Mutating a nanobody against ribosomal RNA small subunit methyltransferase D

The target is ribosomal RNA small subunit methyltransferase D from Caldisalinibacter kiritimatiensis.

Target sequence: MGIEFLSRGAKQCYFVDSSQVSINTIKENLIKTKLNEQATVIKNNVLNVINKLQLNNVEFDYIFMDPPYKKRLEVDTLEKIYESNILRENGTIIVEHDTKTELDEKILGLELVDYRKYGRTSISFYRIGDV

Starting nanobody, numbered sequentially: QVQLVESGGGLVQAGGSLRLSCAASGFTVNNARSRWYRQAPGKEREWVAAIGRGNGSTYYADSVKGRFTISRDNAKNTVYLQMNSLKPEDTAVYYCNVNVKRDEDLSDNYWGQGTQVTVSA

The predicted pose of the binder on its target:
Amino acid sequence: MGIEFLSRGAKQCYFVDSSQVSINTIKENLIKTKLNEQATVIKNNVLNVINKLQLNNVEFDYIFMDPPYKKRLEVDTLEKIYESNILRENGTIIVEHDTKTELDEKILGLELVDYRKYGRTSISFYRIGDV
Amino acid sequence: QVQLVESGGGLVQAGGSLRLSCAASGFTVNNARSRWYRQAPGKEREWVAAIGRGNGSTYYADSVKGRFTISRDNAKNTVYLQMNSLKPEDTAVYYCNVNVKRDEDLSDNYWGQGTQVTVSA
């Protein structure tokens, strides 16, 4: 599963994937679009990177999650993002997933705020619930 | 000048109880999302519990559900973690963390210095 972390204020984007092929593709695309200097590309397990981002007190406005190979990984990653407190107050998590993978309306303190179906692919939008 | 002071840690036998306190100054705890984390020796810091702003919902890690309760006392400007049925694996330094809203888009994140909890077999 690939994941992107975007901080608009810091003008920084992180790309994380455990696959070397995906990392190479990301790096090539960043160079072709001349965005490579504004991006950090990390070959690692997404959950490990989230833990390190928590330790550095880094927060993001947008977190984009690509479809994972394993079905449970969407929920695990969403829970980890919430637990690690790396989503900014009004940030949004954007989850691309298989339409057959039904994601709950509430995952810990995250709430589903939008859902869009595009055939076999769906996009779910999560934000921290306003209490 | 935000400050968080944790207290209430100590040594307790397995099956016992402790209540941790996180006394806050420089903001009202009602305007903050509050969380407890813990870190055992040689392990990464892990999330334990959270409480939202205002009438805030509470959330717990699976390892502590049914045993721990997070709460807030606005009059004392304090966040609590009630820990019951303690186990040796609950031994850790416990940290209070708050996220204080500044405006619609911005918040500030603060950590206490931690309090040690040791649960003997």
């Amino acid at each position: 599963m690939g994941i992107e972390f975007l901080s608009r204020g810091a003008k920084q984007c992180y790309f994380v994937d455990s696959s070397q092929v995906s990392i190479n593709t990301i790096k090539e695309n960043l160079i072709k679009t001349k965005l490579n200097e504004q991006a950090t590309v990390i070959k690692n397990n997404v959950l490990n990177v989230i833990n390190k981002l928590q330790l550095n007190n880094v927060e993001f406005d947008y977190i984009f999650m690509d479809p994972p190979y394993k079905k449970r990984l969407e929920v695990d990653t969403l829970e980890k993002i919430y637990e690690s407190n790396i989503l900014r107050e009004n940030g949004t998590i954007i989850v691309e997933h298989d339409t057959k993978t039904e994601l709950d309306e509430k995952i810990l303190g995250l709430e589903l705020v939008d859902y869009r179906k595009y055939g076999r692919t769906s996009i779910s939008f999560y934000r921290i619930g306003d209490v | 000048q935000v400050q968080l002071v944790e207290s209430g840690g100590g040594l307790v036998q397995a099956g016992g109880s402790l209540r941790l306190s996180c006394a806050a100054s420089g903001f009202t705890v009602n305007n903050a999302r509050s969380r407890w984390y813990r870190q055992a020796p040689g392990k990464e810091r892990e999330w334990v519990a959270a409480i939202g702003r205002g009438n805030g919902s509470t959330y717990y890690a699976d390892s502590v559900k049914g045993r721990f309760t997070i709460s807030r006392d606005n009059a004392k400007n304090t966040v609590y973690l009630q820990m019951n049925s303690l186990k040796p694996e609950d031994t850790a330094v416990y940290y209070c963390n708050v996220n204080v809203k500044r405006d619609e888009d911005l918040s500030d994140n603060y950590w206490g210095q931690g309090t040690q909890v040791t649960v003997s077999a």

Nothing here has been measured, and every structure and outcome is a computed prediction.

The first variant carries N55G/E104S/S107T, and the predicted result is a setback. In the starting nanobody, N55 in CDR2 has no steady partner. In CDR3, E104 hydrogen-bonds through its backbone to target N90, and S107 grazes target E59 and E89. The variant cannot be placed reliably on the target, and these modest contacts do not explain why. The starting design remains the baseline.

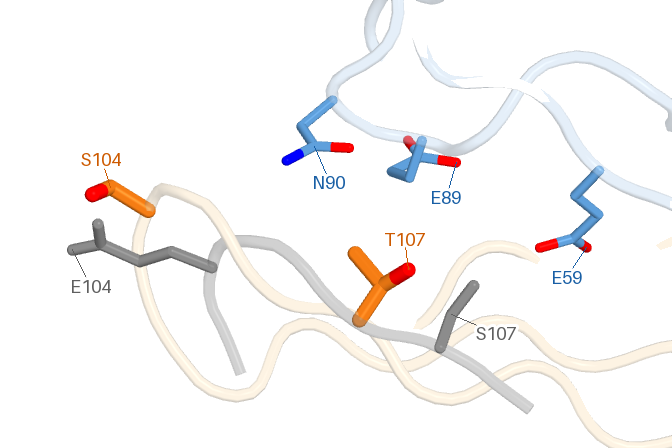
S107T and E104S are shown with target E59, E89 and N90, with old side chains in gray, new ones in orange and target residues in blue. Throughout, dashed lines are the polar contacts of just the one model drawn; only those that persist from model to model count as bonds in the text.

With E104S/D105G/S107T, all in CDR3, the binder's predicted hold loosens greatly, and no dependable pose emerges. Binder D105 originally hydrogen-bonds to target N90. Glycine removes that side chain and may make the loop too flexible, although its effect cannot be separated from those of the other mutations.

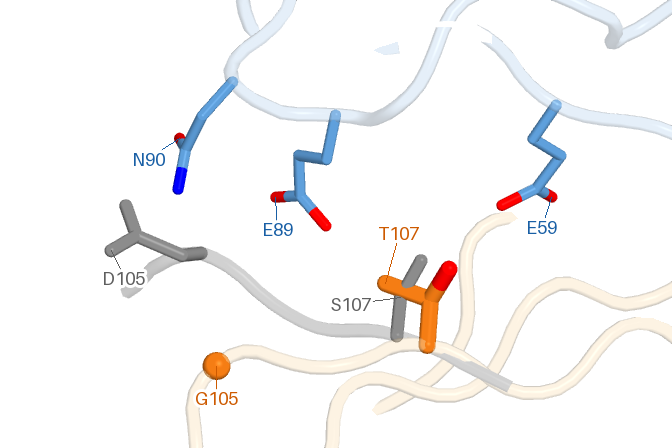
S107T and D105G are shown with target E59, E89 and N90.

The binder with R35A/N55L is predicted to be weaker than the baseline, and its position is uncertain. R35 in CDR1 hydrogen-bonds to the backbone of target helix residues Y82 and E83 and lies against target Y82 and N85. Alanine has neither the reach nor the polar groups to do this, making it a likelier cause than the change at the unengaged position 55.

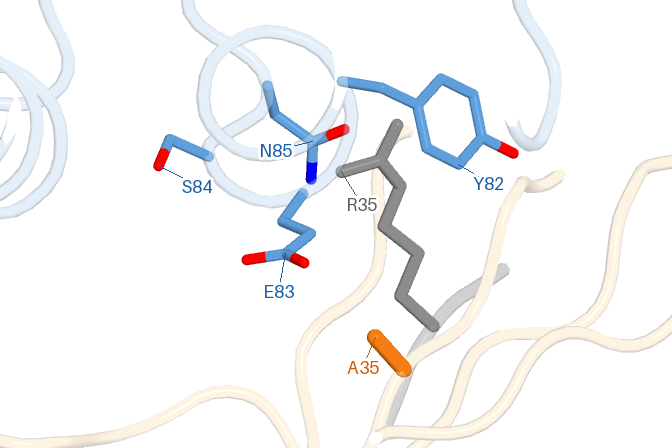
R35A is shown with target Y82, E83, S84 and N85.

For R33K/R53Y/E104D, the prediction is a large setback. Binder R33 in CDR1 and R53 in CDR2 both form salt bridges with target E89, and they touch target I128 and V131 respectively. Lysine keeps the charge but lacks arginine's broad hydrogen-bonding head, tyrosine is neutral, and aspartate shortens the side chain at 104. Poorer pairing with target E89 is plausible, but there is no trustworthy pose to confirm it.

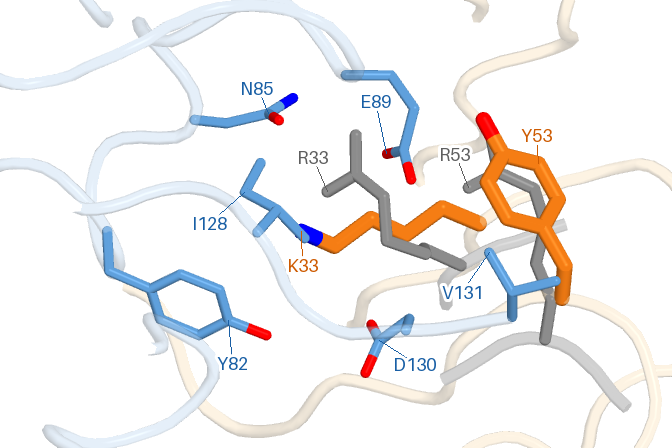
R33K and R53Y are shown with target Y82, N85, E89, I128, D130 and V131.

With D105Y, the modelled hold is essentially unchanged. The CDR3 aspartate's hydrogen bond to target N90 gives way to glancing contacts between the tyrosine and target R8, R88 and N90. Elsewhere, binder K101 settles against target E89, while framework E44 stops packing against target N51. These changes may cancel, and the mutation is not kept.

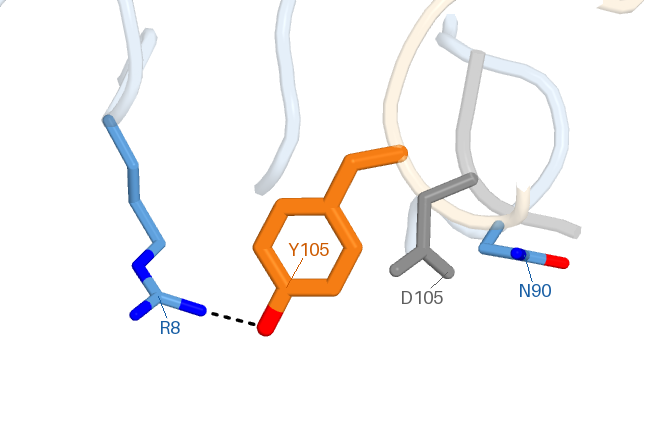
D105Y is shown with target R8 and N90.

The binder with R35S/N109E is a weaker predicted hit than the baseline and finds no convincing pose. Serine is probably too short to reproduce the arginine's bonds to the backbone of target Y82 and E83. Binder N109 in CDR3 only brushes target N57, E59 and N85, but a glutamate there might be repelled by E59. Either mutation could be responsible.

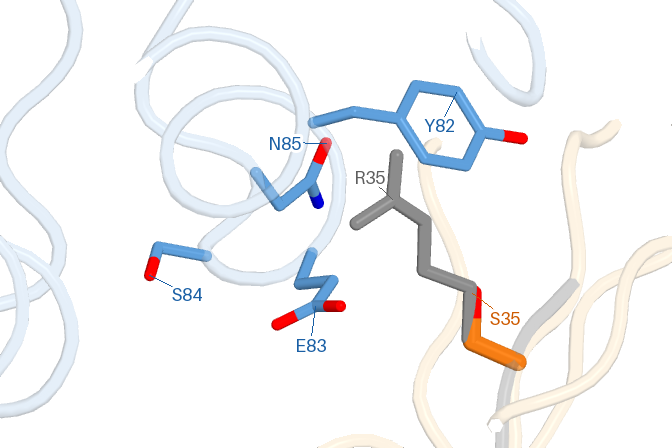
R35S is shown with target Y82, E83, S84 and N85, with the variant laid onto the earlier design's pose.

For S57K, the computed result is an improvement. The CDR2 serine has no steady contact, whereas the longer, positive lysine lies against target D130 and forms a salt bridge with it. The pose shifts, and binder R33 leaves target I128 for V131 and the backbone of G129 and D130, while binder R35 gives up some contact with target Y82 and N85. Charge pairing near the target's C terminus probably drives the gain. This variant becomes the baseline.

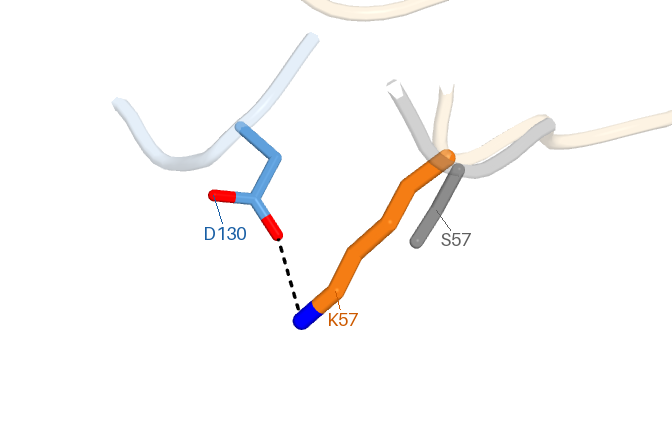
S57K is shown with target D130, with the old binder laid onto the new pose.

With L106Y, the predicted hold loosens. The CDR3 leucine rests against target E59 and R88, but the tyrosine finds no lasting partner, and binder R33 loses its bond to the backbone of target D130. In this version of the loop, the larger ring apparently cannot take over the leucine's packing.

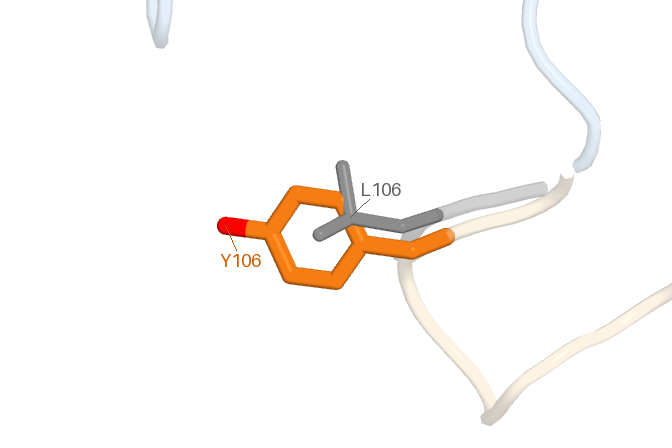
L106Y is shown with the old binder laid onto the new pose and no target residue close enough to draw.

The binder with D105Y, now alongside K57, is predicted to be weaker than the baseline. Here D105 shares a backbone-to-backbone hydrogen bond with target E89, while the tyrosine only skims target D61 and R88. As the pose shifts, binder R35 gains bonds to target Y82 and N85, but binder R33 loses those to the backbone of target G129 and D130. A previously neutral mutation may cost more here because it disturbs the arrangement that came with K57.

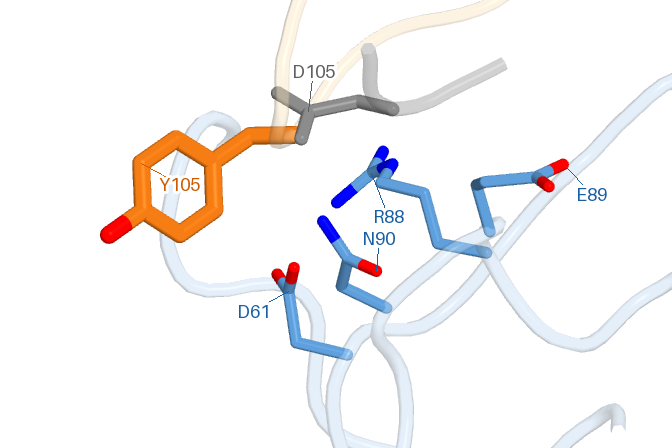
D105Y is shown with target D61, R88, E89 and N90.

For K57S/S107T, the prediction is a setback. Restoring serine at 57 removes the salt bridge to target D130. In CDR3, threonine at 107 stays against target E89 but hydrogen-bonds to target E59 instead of N85, and the pose moves. Since lysine alone helped at 57, its removal probably explains at least part of the loss.

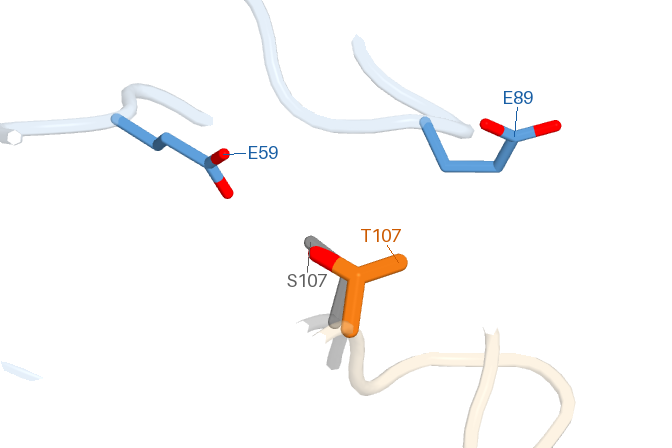
S107T is shown with target E59 and E89, with the old binder laid onto the new pose.

With R35W, the computed hold stays about the same. The arginine's hydrogen bond to target Y82 is exchanged for ring packing against target N85. In the shifted pose, binder R33 trades its bonds to the target backbone for a salt bridge with target D130, and framework Y37 bonds to target Q54. This suggests that a bulky side chain can stand in for the charged one at 35. The baseline keeps arginine.

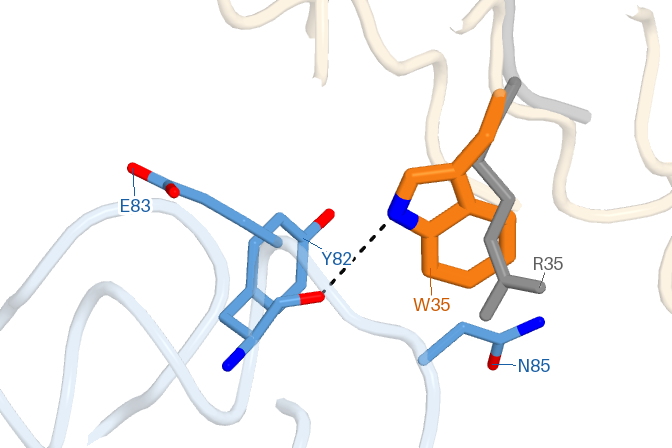
R35W is shown with target Y82, E83 and N85, with the old binder laid onto the new pose.

The binder with N99K/D105Y/L106Y, all in CDR3, is a stronger predicted hit and becomes the baseline. Where N99 hydrogen-bonds to target N85, lysine engages both that residue's side chain and its backbone and adds a salt bridge to target E59. Binder Y105 gives up the backbone bond to target E89 for one to R88 and lies against target G9 and R88. Binder Y106 leaves target E59 and R88 to contact G9. The pose shifts, and binder R33 loses its salt bridge to target E89. Neither tyrosine helped alone, which points to the lysine or to cooperation within the loop, but no variant isolates N99K.

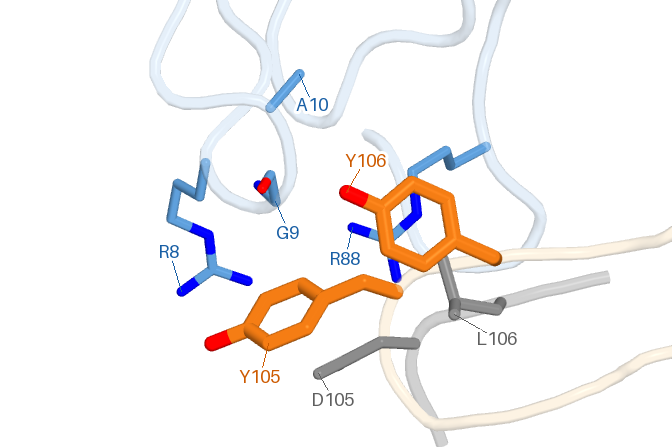
D105Y and L106Y are shown with target R8, G9, A10 and R88, with the old binder laid onto the new pose.

For R33M/R35Q, the modelled result is a large setback, with no reliable placement. In the baseline, both CDR1 arginines form salt bridges with target D130, and R35 also hydrogen-bonds to target N85 and the backbone of Y82. Methionine and glutamine retain some length but no charge, so the pair probably leaves this acidic patch poorly matched.

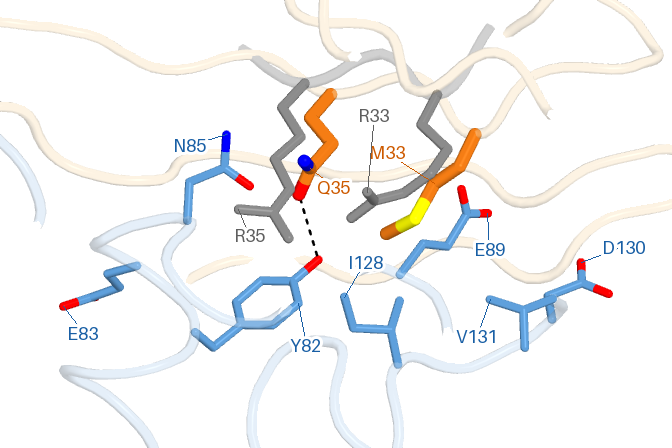
R33M and R35Q are shown with target Y82, E83, N85, E89, I128, D130 and V131.

With G52K, the predicted hold loosens sharply. The CDR2 glycine makes only faint contact with target D130 and V131. Lysine presses against target G129 and D130 and bonds to the G129 backbone, but binder R33 loses its packing against target D130 and V131, and binder R35 loses its salt bridge. The new cation may be displacing arginines that already serve this site.

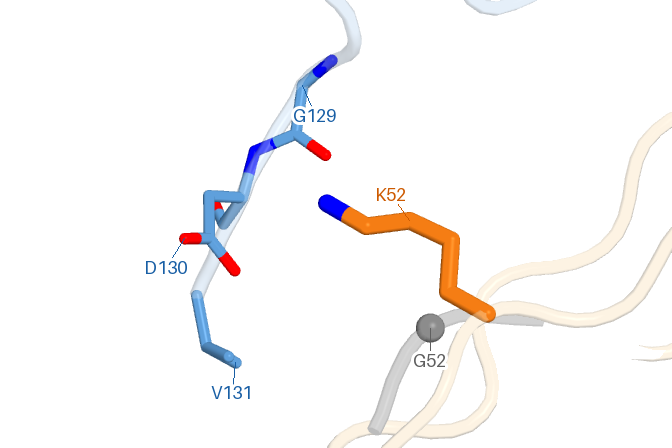
G52K is shown with target G129, D130 and V131.

The binder with G52D/N55E, both in CDR2, is predicted to be stronger and becomes the baseline. D52 hydrogen-bonds to target Y82 and lies against both Y82 and D130, despite sharing the latter's charge. Binder E55 has no steady contact. The pose shifts, so that framework Y37 and E44 bond to target Q54 and N51 respectively, while binder R35 loses its salt bridge. The new bonds may outweigh the repulsion, though neither mutation can be credited alone.

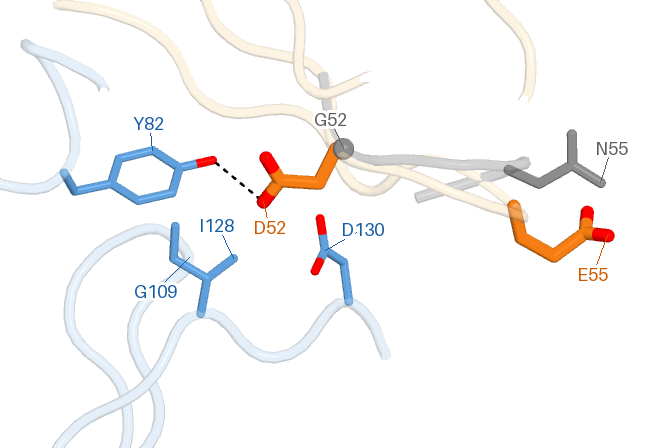
G52D and N55E are shown with target Y82, G109, I128 and D130, with the old binder laid onto the new pose.

For N97H/E104Y in CDR3, the prediction is a large setback. The local contacts do not explain it: histidine still hydrogen-bonds to target N85, and tyrosine keeps the backbone bond to target N90 while adding packing there. Farther away, binder Y37 parts from target Q54 and binder D52 loses its bond to target Y82. These losses may matter more than the bonds that binder R33 and K99 gain.

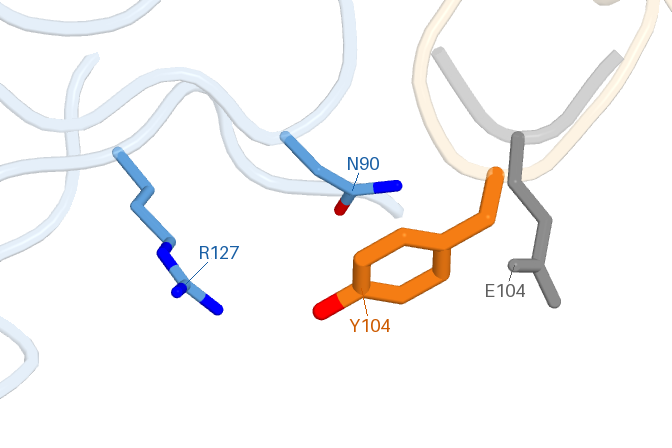
E104Y is shown with target N90 and R127.

With Y106L, the expected hold is about the same. The CDR3 tyrosine now rests against target R88, whereas leucine only grazes target R88 and E89, and binder K99 loses its packing against target N85. The ring therefore seems dispensable in this setting, although the baseline retains it.

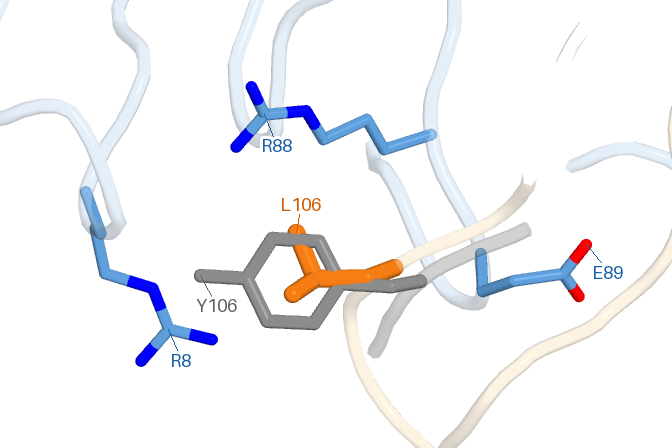
Y106L is shown with target R8, R88 and E89.

The binder with Y59M is predicted to be far weaker than the baseline. The CDR2 tyrosine spans target Y82, L108 and G109. Methionine keeps contact with target L108 and reaches V131 but leaves Y82 and G109. Binder R33 also loses its salt bridge to target D130, and binder Y37 separates from target Q54. A broad, rigid ring probably seats the binder on this patch better than a flexible chain can.

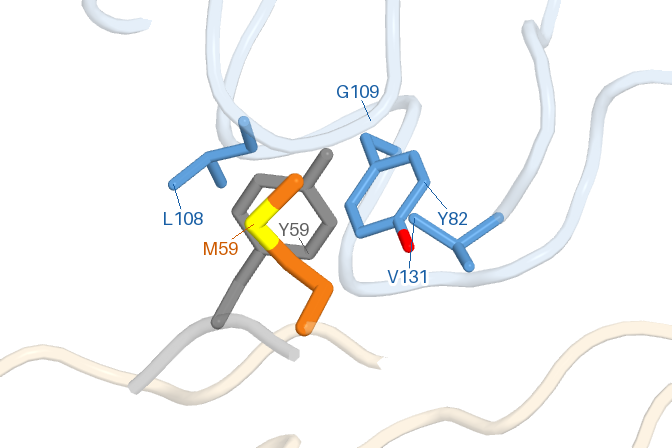
Y59M is shown with target Y82, L108, G109 and V131.

The best design overall carries G52D/N55E/S57K/N99K/D105Y/L106Y. It is predicted to bind far better than the starting nanobody, and its interface is modelled with moderate confidence.

Final sequence: QVQLVESGGGLVQAGGSLRLSCAASGFTVNNARSRWYRQAPGKEREWVAAIDRGEGKTYYADSVKGRFTISRDNAKNTVYLQMNSLKPEDTAVYYCNVKVKRDEYYSDNYWGQGTQVTVSA

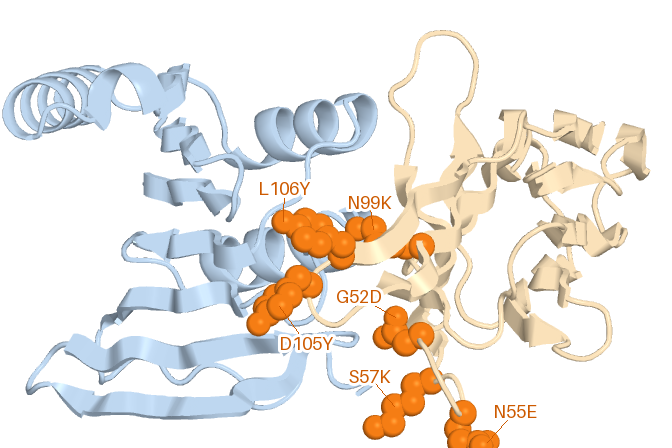
The whole final complex is shown with the target in pale blue, the binder in pale orange and side chains that differ from the start as orange spheres.

The predictions favor long, positive side chains facing the target's acidic residues. In the final model, binder R33 pairs with target D130, binder R53 with target E89 and D130, and binder K99 with target E59. Lysine at 57 is the only mutation that helps on its own, though its partner changes from target D130 to E111, close to the like charge of target K106.

Around target Y82, the predictions favor tyrosine at binder position 59, a large residue such as arginine or tryptophan at 35, and aspartate at 52, tested only together with glutamate at 55. Binder N97 bonds to target N85, and framework residues Y37, E44, W47 and W111 extend the interface along the target's helices, although no variant tests these framework positions. Position 106 accepts tyrosine or leucine in the final loop, while tyrosine at 105 appears in a gain only alongside K99 and Y106.

The predictions argue against lysine at 52, despite the nearby acid, and against methionine at 59. On the less direct evidence of combined mutations, they also disfavor small residues at 35, replacing the arginines at 33 and 53, and altering N97, E104 or S107. A new contact appears worthwhile only when it makes up for whatever the rest of the interface loses in accommodating it.